Editing an antibody against a DUF721 domain-containing protein

The antibody Fv covers one face of a helix and the long loop after it on a DUF721 domain-containing protein from Cryptobacteroides. All structures and binding outcomes here are computed, not measured.

Target: MKMSKIIDRADAVQMDHLVKGFIREMQIAAGLDSQLVREAWDKASGAGAYTLGCSYRNGRLYVSISTSVQRSRLLLQKRSIMNEINRILSYDSLFTGKADGTPPVTDIIMK

Starting antibody: VH: EVQLQQSGTVLARPGTSVKMSCKASGYTFTRYQMHWVKQRPGQGLEWIGSINIGKGKINYKQKFKGKAKLTAVTSASTAYMEVNSLTNEDSAVYYCTRNDPSYGFDYWGQGTLVTVSA VL: DIQMTQTTSSLSASLGDRVTIGCRASQDIGFALNWYQQKPDGAVRLLIYYADALDSGVPSRFSGSGSGTHFSLTISNLEQEDIGTYFCHQFKNAPHTFGSGTKLEIK

H: and L: mark the antibody's heavy and light chains; unprefixed residues are the target's. Numbering is sequential along each chain. Each design is compared with the template, the best so far, and edits carry forward only where stated.

Q: H:Asn59 (CDR-H2) hydrogen-bonds to Ala99's backbone, L:Phe31 (CDR-L1) rests against Arg79, and L:Asn93 (CDR-L3) grazes Lys98. Is H:Asn59→Val with L:Phe31→Ile and L:Asn93→Ser better, worse or a tie?

A: A predicted tie. H:Val59 keeps contact without the bond, and L:Ile31 meets Met82. New backbone bonds elsewhere may offset the losses.

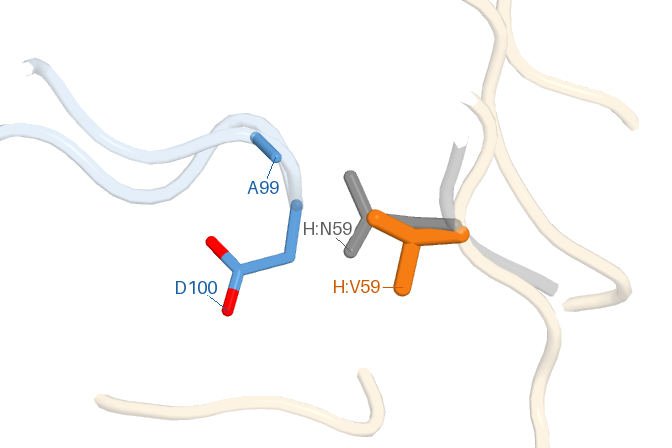
H:Asn59→Val beside Ala99 and Asp100, with the old side chain gray, the new orange and the target blue. Each close-up shows one of several predicted models, with close polar atoms joined by dashes; the text follows the consensus of the predictions, so the two can differ.

Q: H:Ser50 (CDR-H2) brushes Asp100, H:Lys55 bonds to Phe95's backbone, H:Asn99 (CDR-H3) grazes Gly101, and L:Phe31 meets Arg79. Does binding drop with H:Ser50→His, H:Lys55→Ile, H:Asn99→Thr and L:Phe31→Tyr?

A: No, it is predicted to climb, making this the template. The antibody shifts, H:His50 bonds to Gly101's backbone, and H:Ile55 lies against Tyr91. Either may help, while H:Thr99 and L:Tyr31 make little contact.

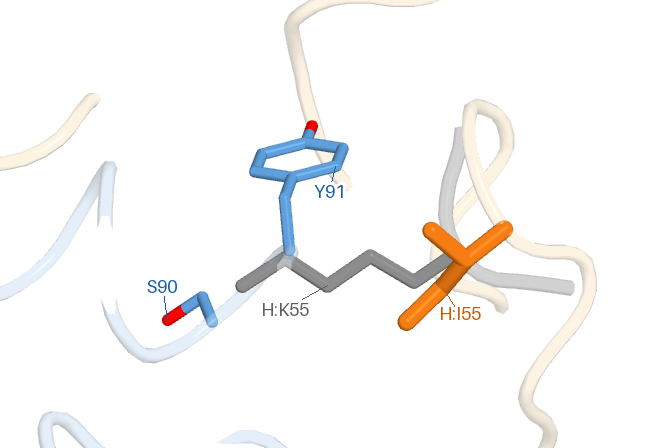
H:Lys55→Ile near Ser90 and Tyr91.

Q: H:Arg31 (CDR-H1), H:Asn52 and H:Ile55 all contact Tyr91, H:Asn52 also bonds to Ser90's backbone, and L:Tyr50 (CDR-L2) covers Met82 and Thr106. Good or bad: H:Arg31→Gly, H:Asn52→Tyr, H:Ile55→Val and L:Tyr50→Phe?

A: Very bad, by prediction. No reliable pose emerges, perhaps because so much changes around Tyr91.

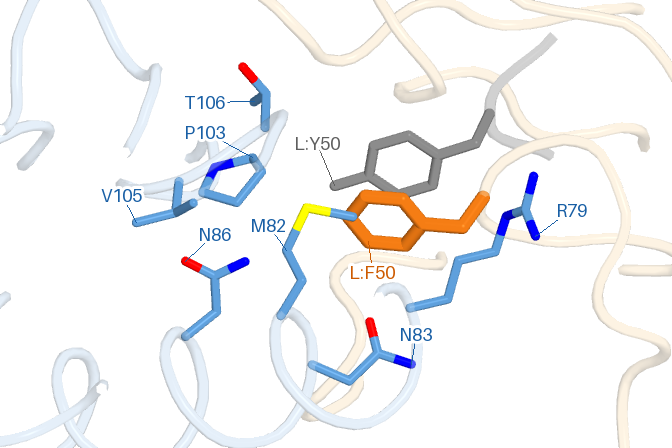
L:Tyr50→Phe near Met82, Asn83 and Thr106.

Q: H:Tyr103 (CDR-H3) and L:Phe91 (CDR-L3) touch Pro103, while L:Tyr50 covers Met82. Which way, if any, do H:Tyr103→Leu, L:Tyr50→Arg and L:Phe91→Met move binding?

A: Sharply downward, as modelled, leaving the placement uncertain. Losing these rings together may strip away nonpolar packing.

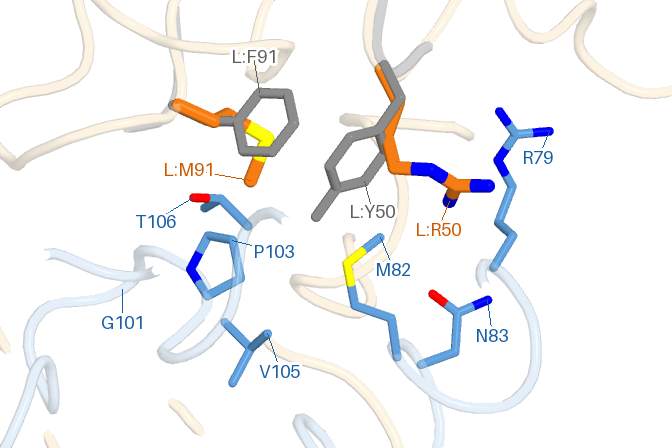
L:Tyr50→Arg and L:Phe91→Met near Arg79, Met82 and Pro103.

Q: H:Asn52 bonds to Ser90's backbone, L:Phe91 touches Pro103, and L:Asn93 grazes Lys98. What happens with H:Asn52→Ser, L:Phe91→Leu and L:Asn93→Ser?

A: Predicted binding goes down. L:Leu91 still reaches Pro103, but H:Ser52 loses contact, perhaps being too short, and H:His50 loses its bond.

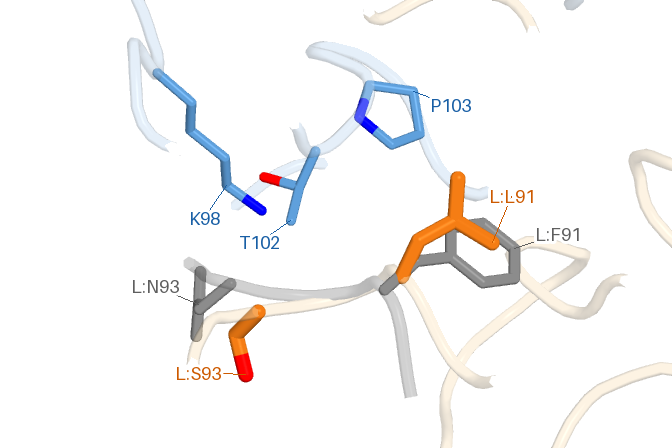
L:Phe91→Leu and L:Asn93→Ser near Lys98, Thr102 and Pro103.

Q: H:Lys57 (CDR-H2) touches Ala99 and L:Phe91 touches Pro103; H:Asn59 and L:His96 (CDR-L3) bond to the loop's backbone. How do H:Lys57→Trp, H:Asn59→Leu, L:Phe91→His and L:His96→Ser affect complex formation?

A: It is predicted to be strongly disfavoured, with no trustworthy arrangement. Removing the loop's hydrogen-bond partners is a plausible cause.

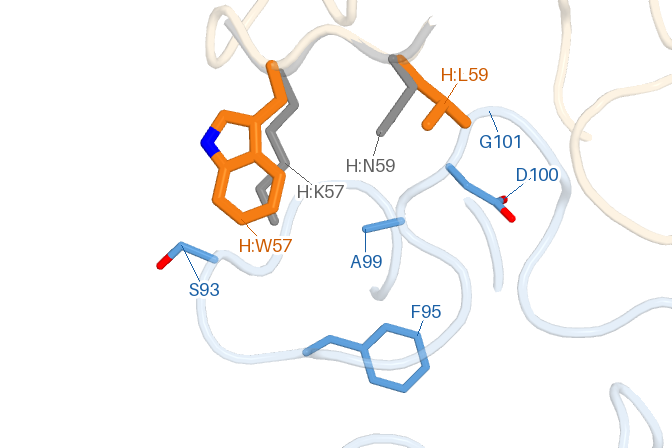
H:Lys57→Trp and H:Asn59→Leu near Phe95, Ala99 and Asp100.

Q: H:Thr30 (CDR-H1) skims Tyr91, L:Ala32 (CDR-L1) touches Thr106, and L:Lys92 (CDR-L3) bonds to Asn58, Lys98 and Thr106. Is H:Thr30→Val with L:Ala32→Phe and L:Lys92→Phe better, worse or a tie?

A: Predicted better, and now the template. The pose moves: both new rings meet Thr106, L:Phe32 also covers Pro103, and L:Tyr31 reaches Arg79 and Met82. H:Val30 stays clear. Added nonpolar packing probably outweighs the lost bonds.

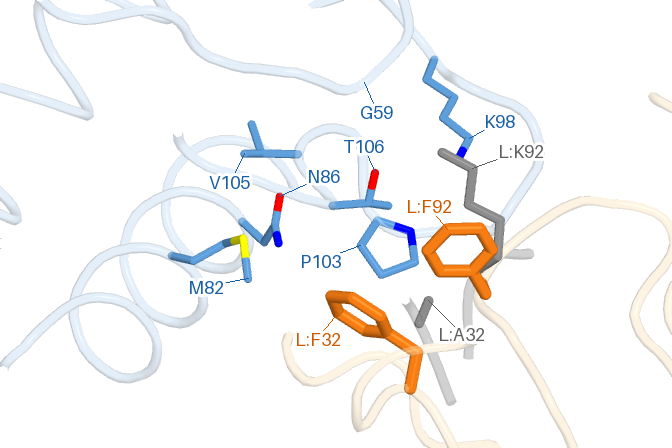
L:Lys92→Phe and L:Ala32→Phe near Lys98, Pro103 and Thr106.

Q: H:Ile51 (CDR-H2) has no lasting contact, while H:Tyr103 lies along Gly101 to Pro103. Does binding drop with H:Ile51→Pro and H:Tyr103→Lys?

A: No, computed binding climbs, and this becomes the template. H:His50 and H:Lys57 gain bonds to the loop's backbone, but neither new residue steadily touches the target, so their contacts don't explain the gain.

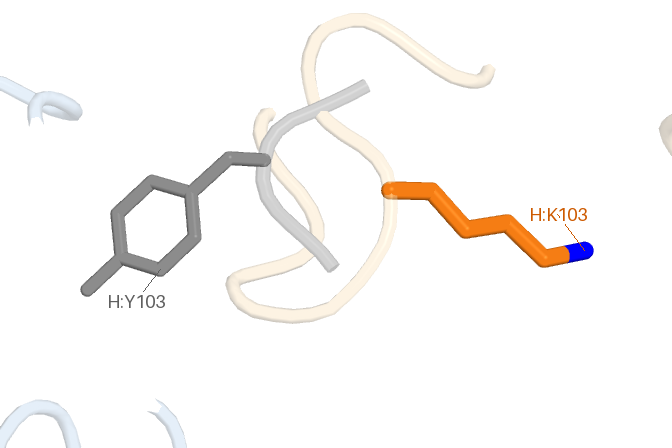
H:Tyr103→Lys, with no target residue close enough to draw.

Q: H:Gly54 and H:Ile55 (CDR-H2) now lack steady contacts, and H:Thr99 grazes Gly101. Good or bad: H:Gly54→Leu, H:Ile55→Lys and H:Thr99→Asn?

A: Good, by prediction, so it takes over as template. H:Leu54 rests against Tyr91, while H:Asn99 only grazes Gly101. The restored H:Lys55 bonds to the backbone of Leu89, Asp92 and Phe95. In this pose its positive tip probably suits the carbonyls where the helix ends.

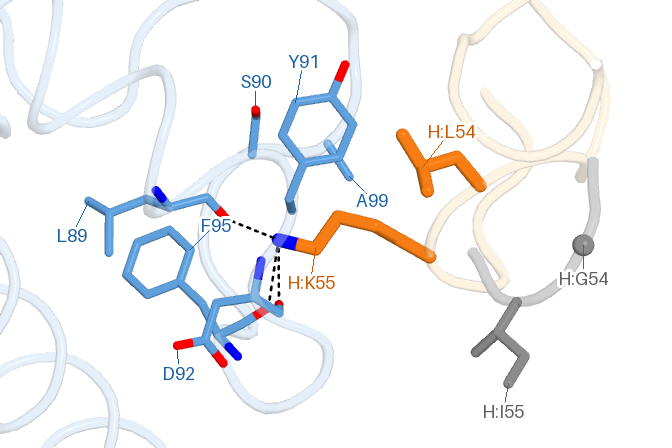
H:Ile55→Lys and H:Gly54→Leu near Leu89, Tyr91, Asp92 and Phe95.

Q: H:Lys57 touches Ala99, and L:Asp52 (CDR-L2) forms a salt bridge with Arg79. Which way, if any, do H:Lys57→Met and L:Asp52→Gly move binding?

A: Downward, as modelled. H:Met57 only skims Ala99, and H:Gln33 loses its bonds to the loop. Glycine cannot pair with Arg79, a likely cost.

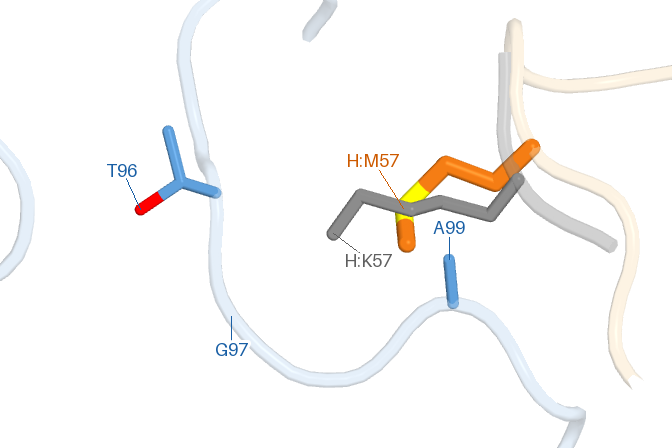
H:Lys57→Met near Thr96, Gly97 and Ala99.

Q: H:Leu54 rests against Tyr91, and L:Asp52 pairs with Arg79. What happens with H:Leu54→Gln and L:Asp52→Ile?

A: Predicted binding falls steeply. H:Gln54 leaves Tyr91, and L:Ile52 touches Arg79 without balancing its charge. Both losses probably matter.

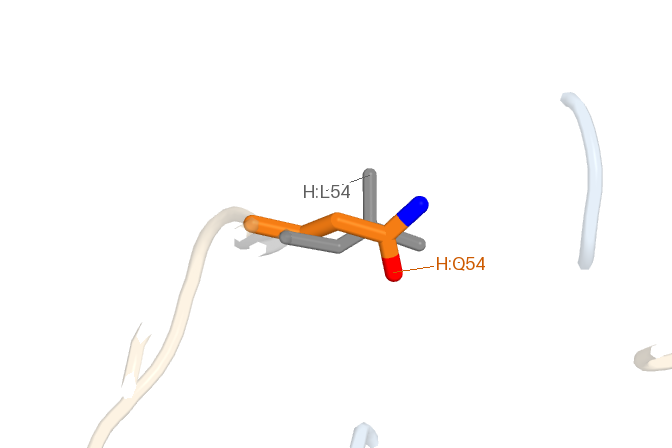
H:Leu54→Gln, with no target residue within drawing range.

Q: L:Tyr31 spans Arg79 and Met82 and bonds to Asn83, L:Asn93 bonds to Lys98, and L:His96 to Asp100's backbone. How do L:Tyr31→Asp, L:Asn93→Thr and L:His96→Leu affect complex formation?

A: It is predicted to be heavily disfavoured, and no dependable pose is found. Aspartate lacks the ring's breadth and leucine's side chain cannot hydrogen-bond, so helix and loop may both slip.

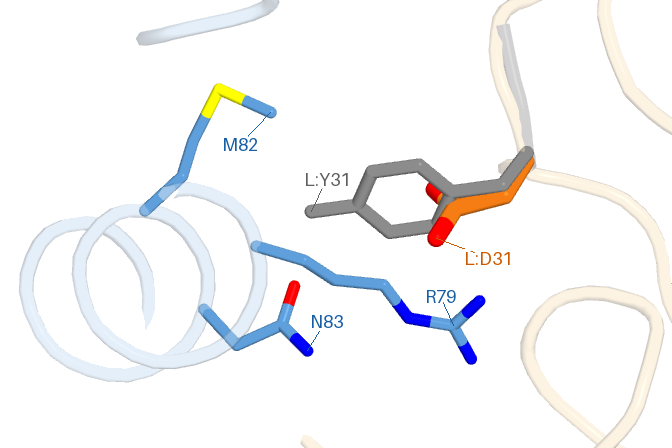
L:Tyr31→Asp near Arg79, Met82 and Asn83.

Q: H:Lys55 bonds to backbone at the helix end, H:Ser102 (CDR-H3) brushes Arg87, and L:Phe32 covers Pro103 and Thr106. Is H:Lys55→Val with H:Ser102→Asn and L:Phe32→Leu better, worse or a tie?

A: Predicted far worse. H:Asn102 meets Arg87 and L:Leu32 keeps the ring's partners. Suspicion falls on H:Val55, which is short and cannot supply lysine's bonds.

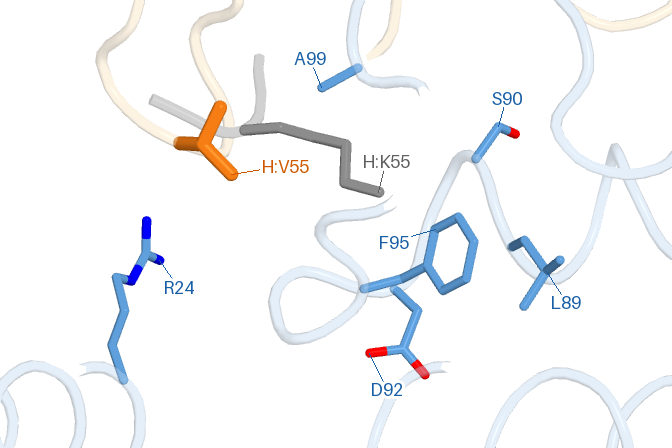
H:Lys55→Val near Leu89, Asp92 and Phe95.

Q: H:Pro101 (CDR-H3) sits against Ser90 and Tyr91, L:Phe92's backbone bonds to Lys98, and L:His96 bonds to Asp100's backbone. Does binding drop with H:Pro101→Phe, L:Phe92→Tyr and L:His96→Asn?

A: Yes, a large drop is predicted. H:Phe101 reaches Phe95 and Pro104 but leaves Tyr91, and both light-chain bonds vanish. The bulky ring may displace the loop, or the shorter H-bond donor L:Asn96 may fail to hold it.

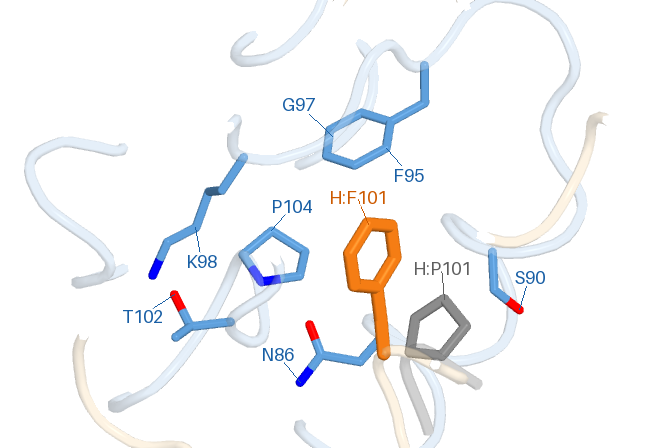
H:Pro101→Phe near Ser90, Phe95 and Pro104.

Q: H:Pro101 touches Ser90 and Tyr91, L:Tyr49 (framework) grazes Arg79, L:Tyr50 meets Arg79 and Asn83, and L:Ala94 (CDR-L3) skims Asp100. Good or bad: H:Pro101→Val, L:Tyr49→Trp, L:Tyr50→Thr and L:Ala94→Met?

A: Bad, by prediction. H:Val101 adds Arg87 and L:Met94 meets Asp100, but L:Trp49 stays clear and L:Thr50 loses Asn83. Lost ring packing and loop bonds may outweigh the additions.

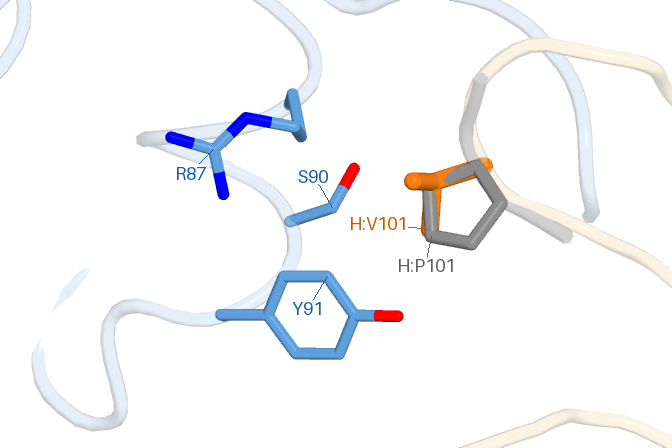
H:Pro101→Val near Arg87, Ser90 and Tyr91.

Q: H:Leu54 rests against Tyr91, L:Tyr31 bonds to Asn83, and L:Phe92 contacts Lys98 and Thr106. Which way, if any, do H:Leu54→Ala, L:Tyr31→Phe and L:Phe92→Lys move binding?

A: Far downward, as modelled. H:Ala54 falls short of Tyr91, L:Phe31 lacks a hydroxyl for Asn83, and L:Lys92 keeps only Thr106. Any of these could contribute.

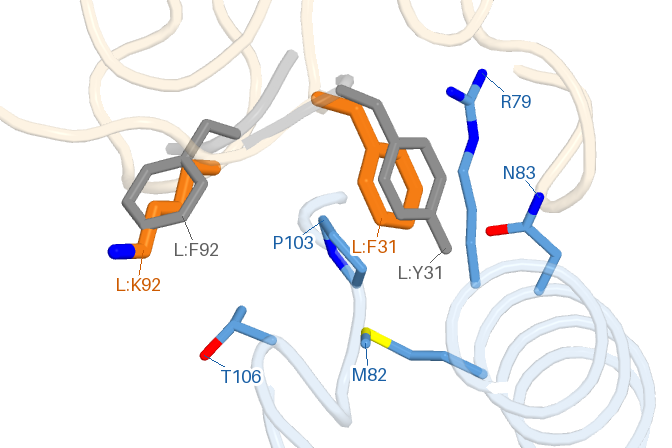
L:Tyr31→Phe and L:Phe92→Lys near Arg79, Asn83 and Thr106.

Q: L:Phe91 now only brushes Gly101 to Pro103, and L:Ala94 skims Asp100. What happens with L:Phe91→Ser and L:Ala94→Asn?

A: Predicted binding goes down. L:Asn94 bonds to Asp100, but H:Gln33 and H:Asn59 lose their loop bonds. The missing ring may have braced the binding site.

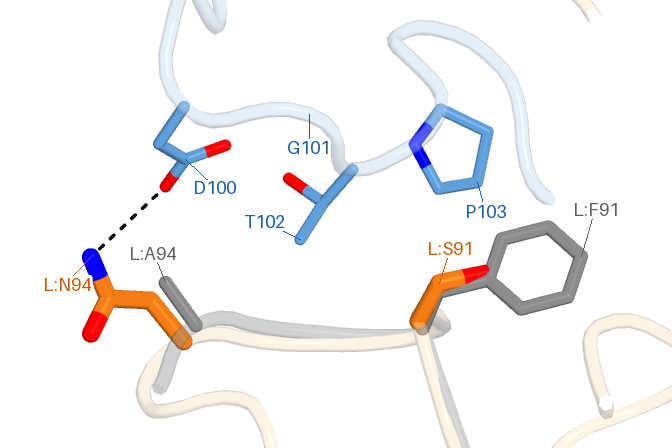
L:Phe91→Ser and L:Ala94→Asn near Asp100, Gly101 and Pro103.

The best design is the template that introduced H:Leu54, predicted to be far better than the start, with a confidently modelled interface. It carries H:Thr30→Val, H:Ser50→His, H:Ile51→Pro, H:Gly54→Leu, H:Tyr103→Lys, L:Phe31→Tyr, L:Ala32→Phe and L:Lys92→Phe.

Final antibody: VH: EVQLQQSGTVLARPGTSVKMSCKASGYTFVRYQMHWVKQRPGQGLEWIGHPNILKGKINYKQKFKGKAKLTAVTSASTAYMEVNSLTNEDSAVYYCTRNDPSKGFDYWGQGTLVTVSA VL: DIQMTQTTSSLSASLGDRVTIGCRASQDIGYFLNWYQQKPDGAVRLLIYYADALDSGVPSRFSGSGSGTHFSLTISNLEQEDIGTYFCHQFFNAPHTFGSGTKLEIK

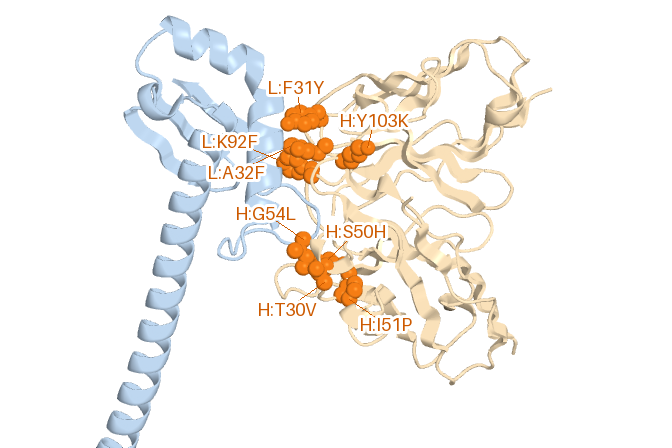
The final complex, target pale blue and antibody pale orange, with changed side chains as orange spheres.

Edits came in groups, so single-position lessons are inferences. Along the helix, the predictions favour an acid at L:52 for Arg79, tyrosines at L:31 and L:50 around Asn83, and leucine at H:54 with proline at H:101 against Tyr91. In the final pose, the helix end suits lysine at H:55.

The loop's exposed backbone at Ala99 to Gly101 favours polar partners: H:Gln33, H:His50, H:Asn59 and L:His96. Beyond it, phenylalanines at L:32 and L:92 suit the patch around Pro103 and Thr106.

The predictions argue against removing the salt bridge, replacing L:His96 or L:Phe91, putting a small or polar residue at H:54, or gaining local contacts at the expense of the loop's hydrogen bonds.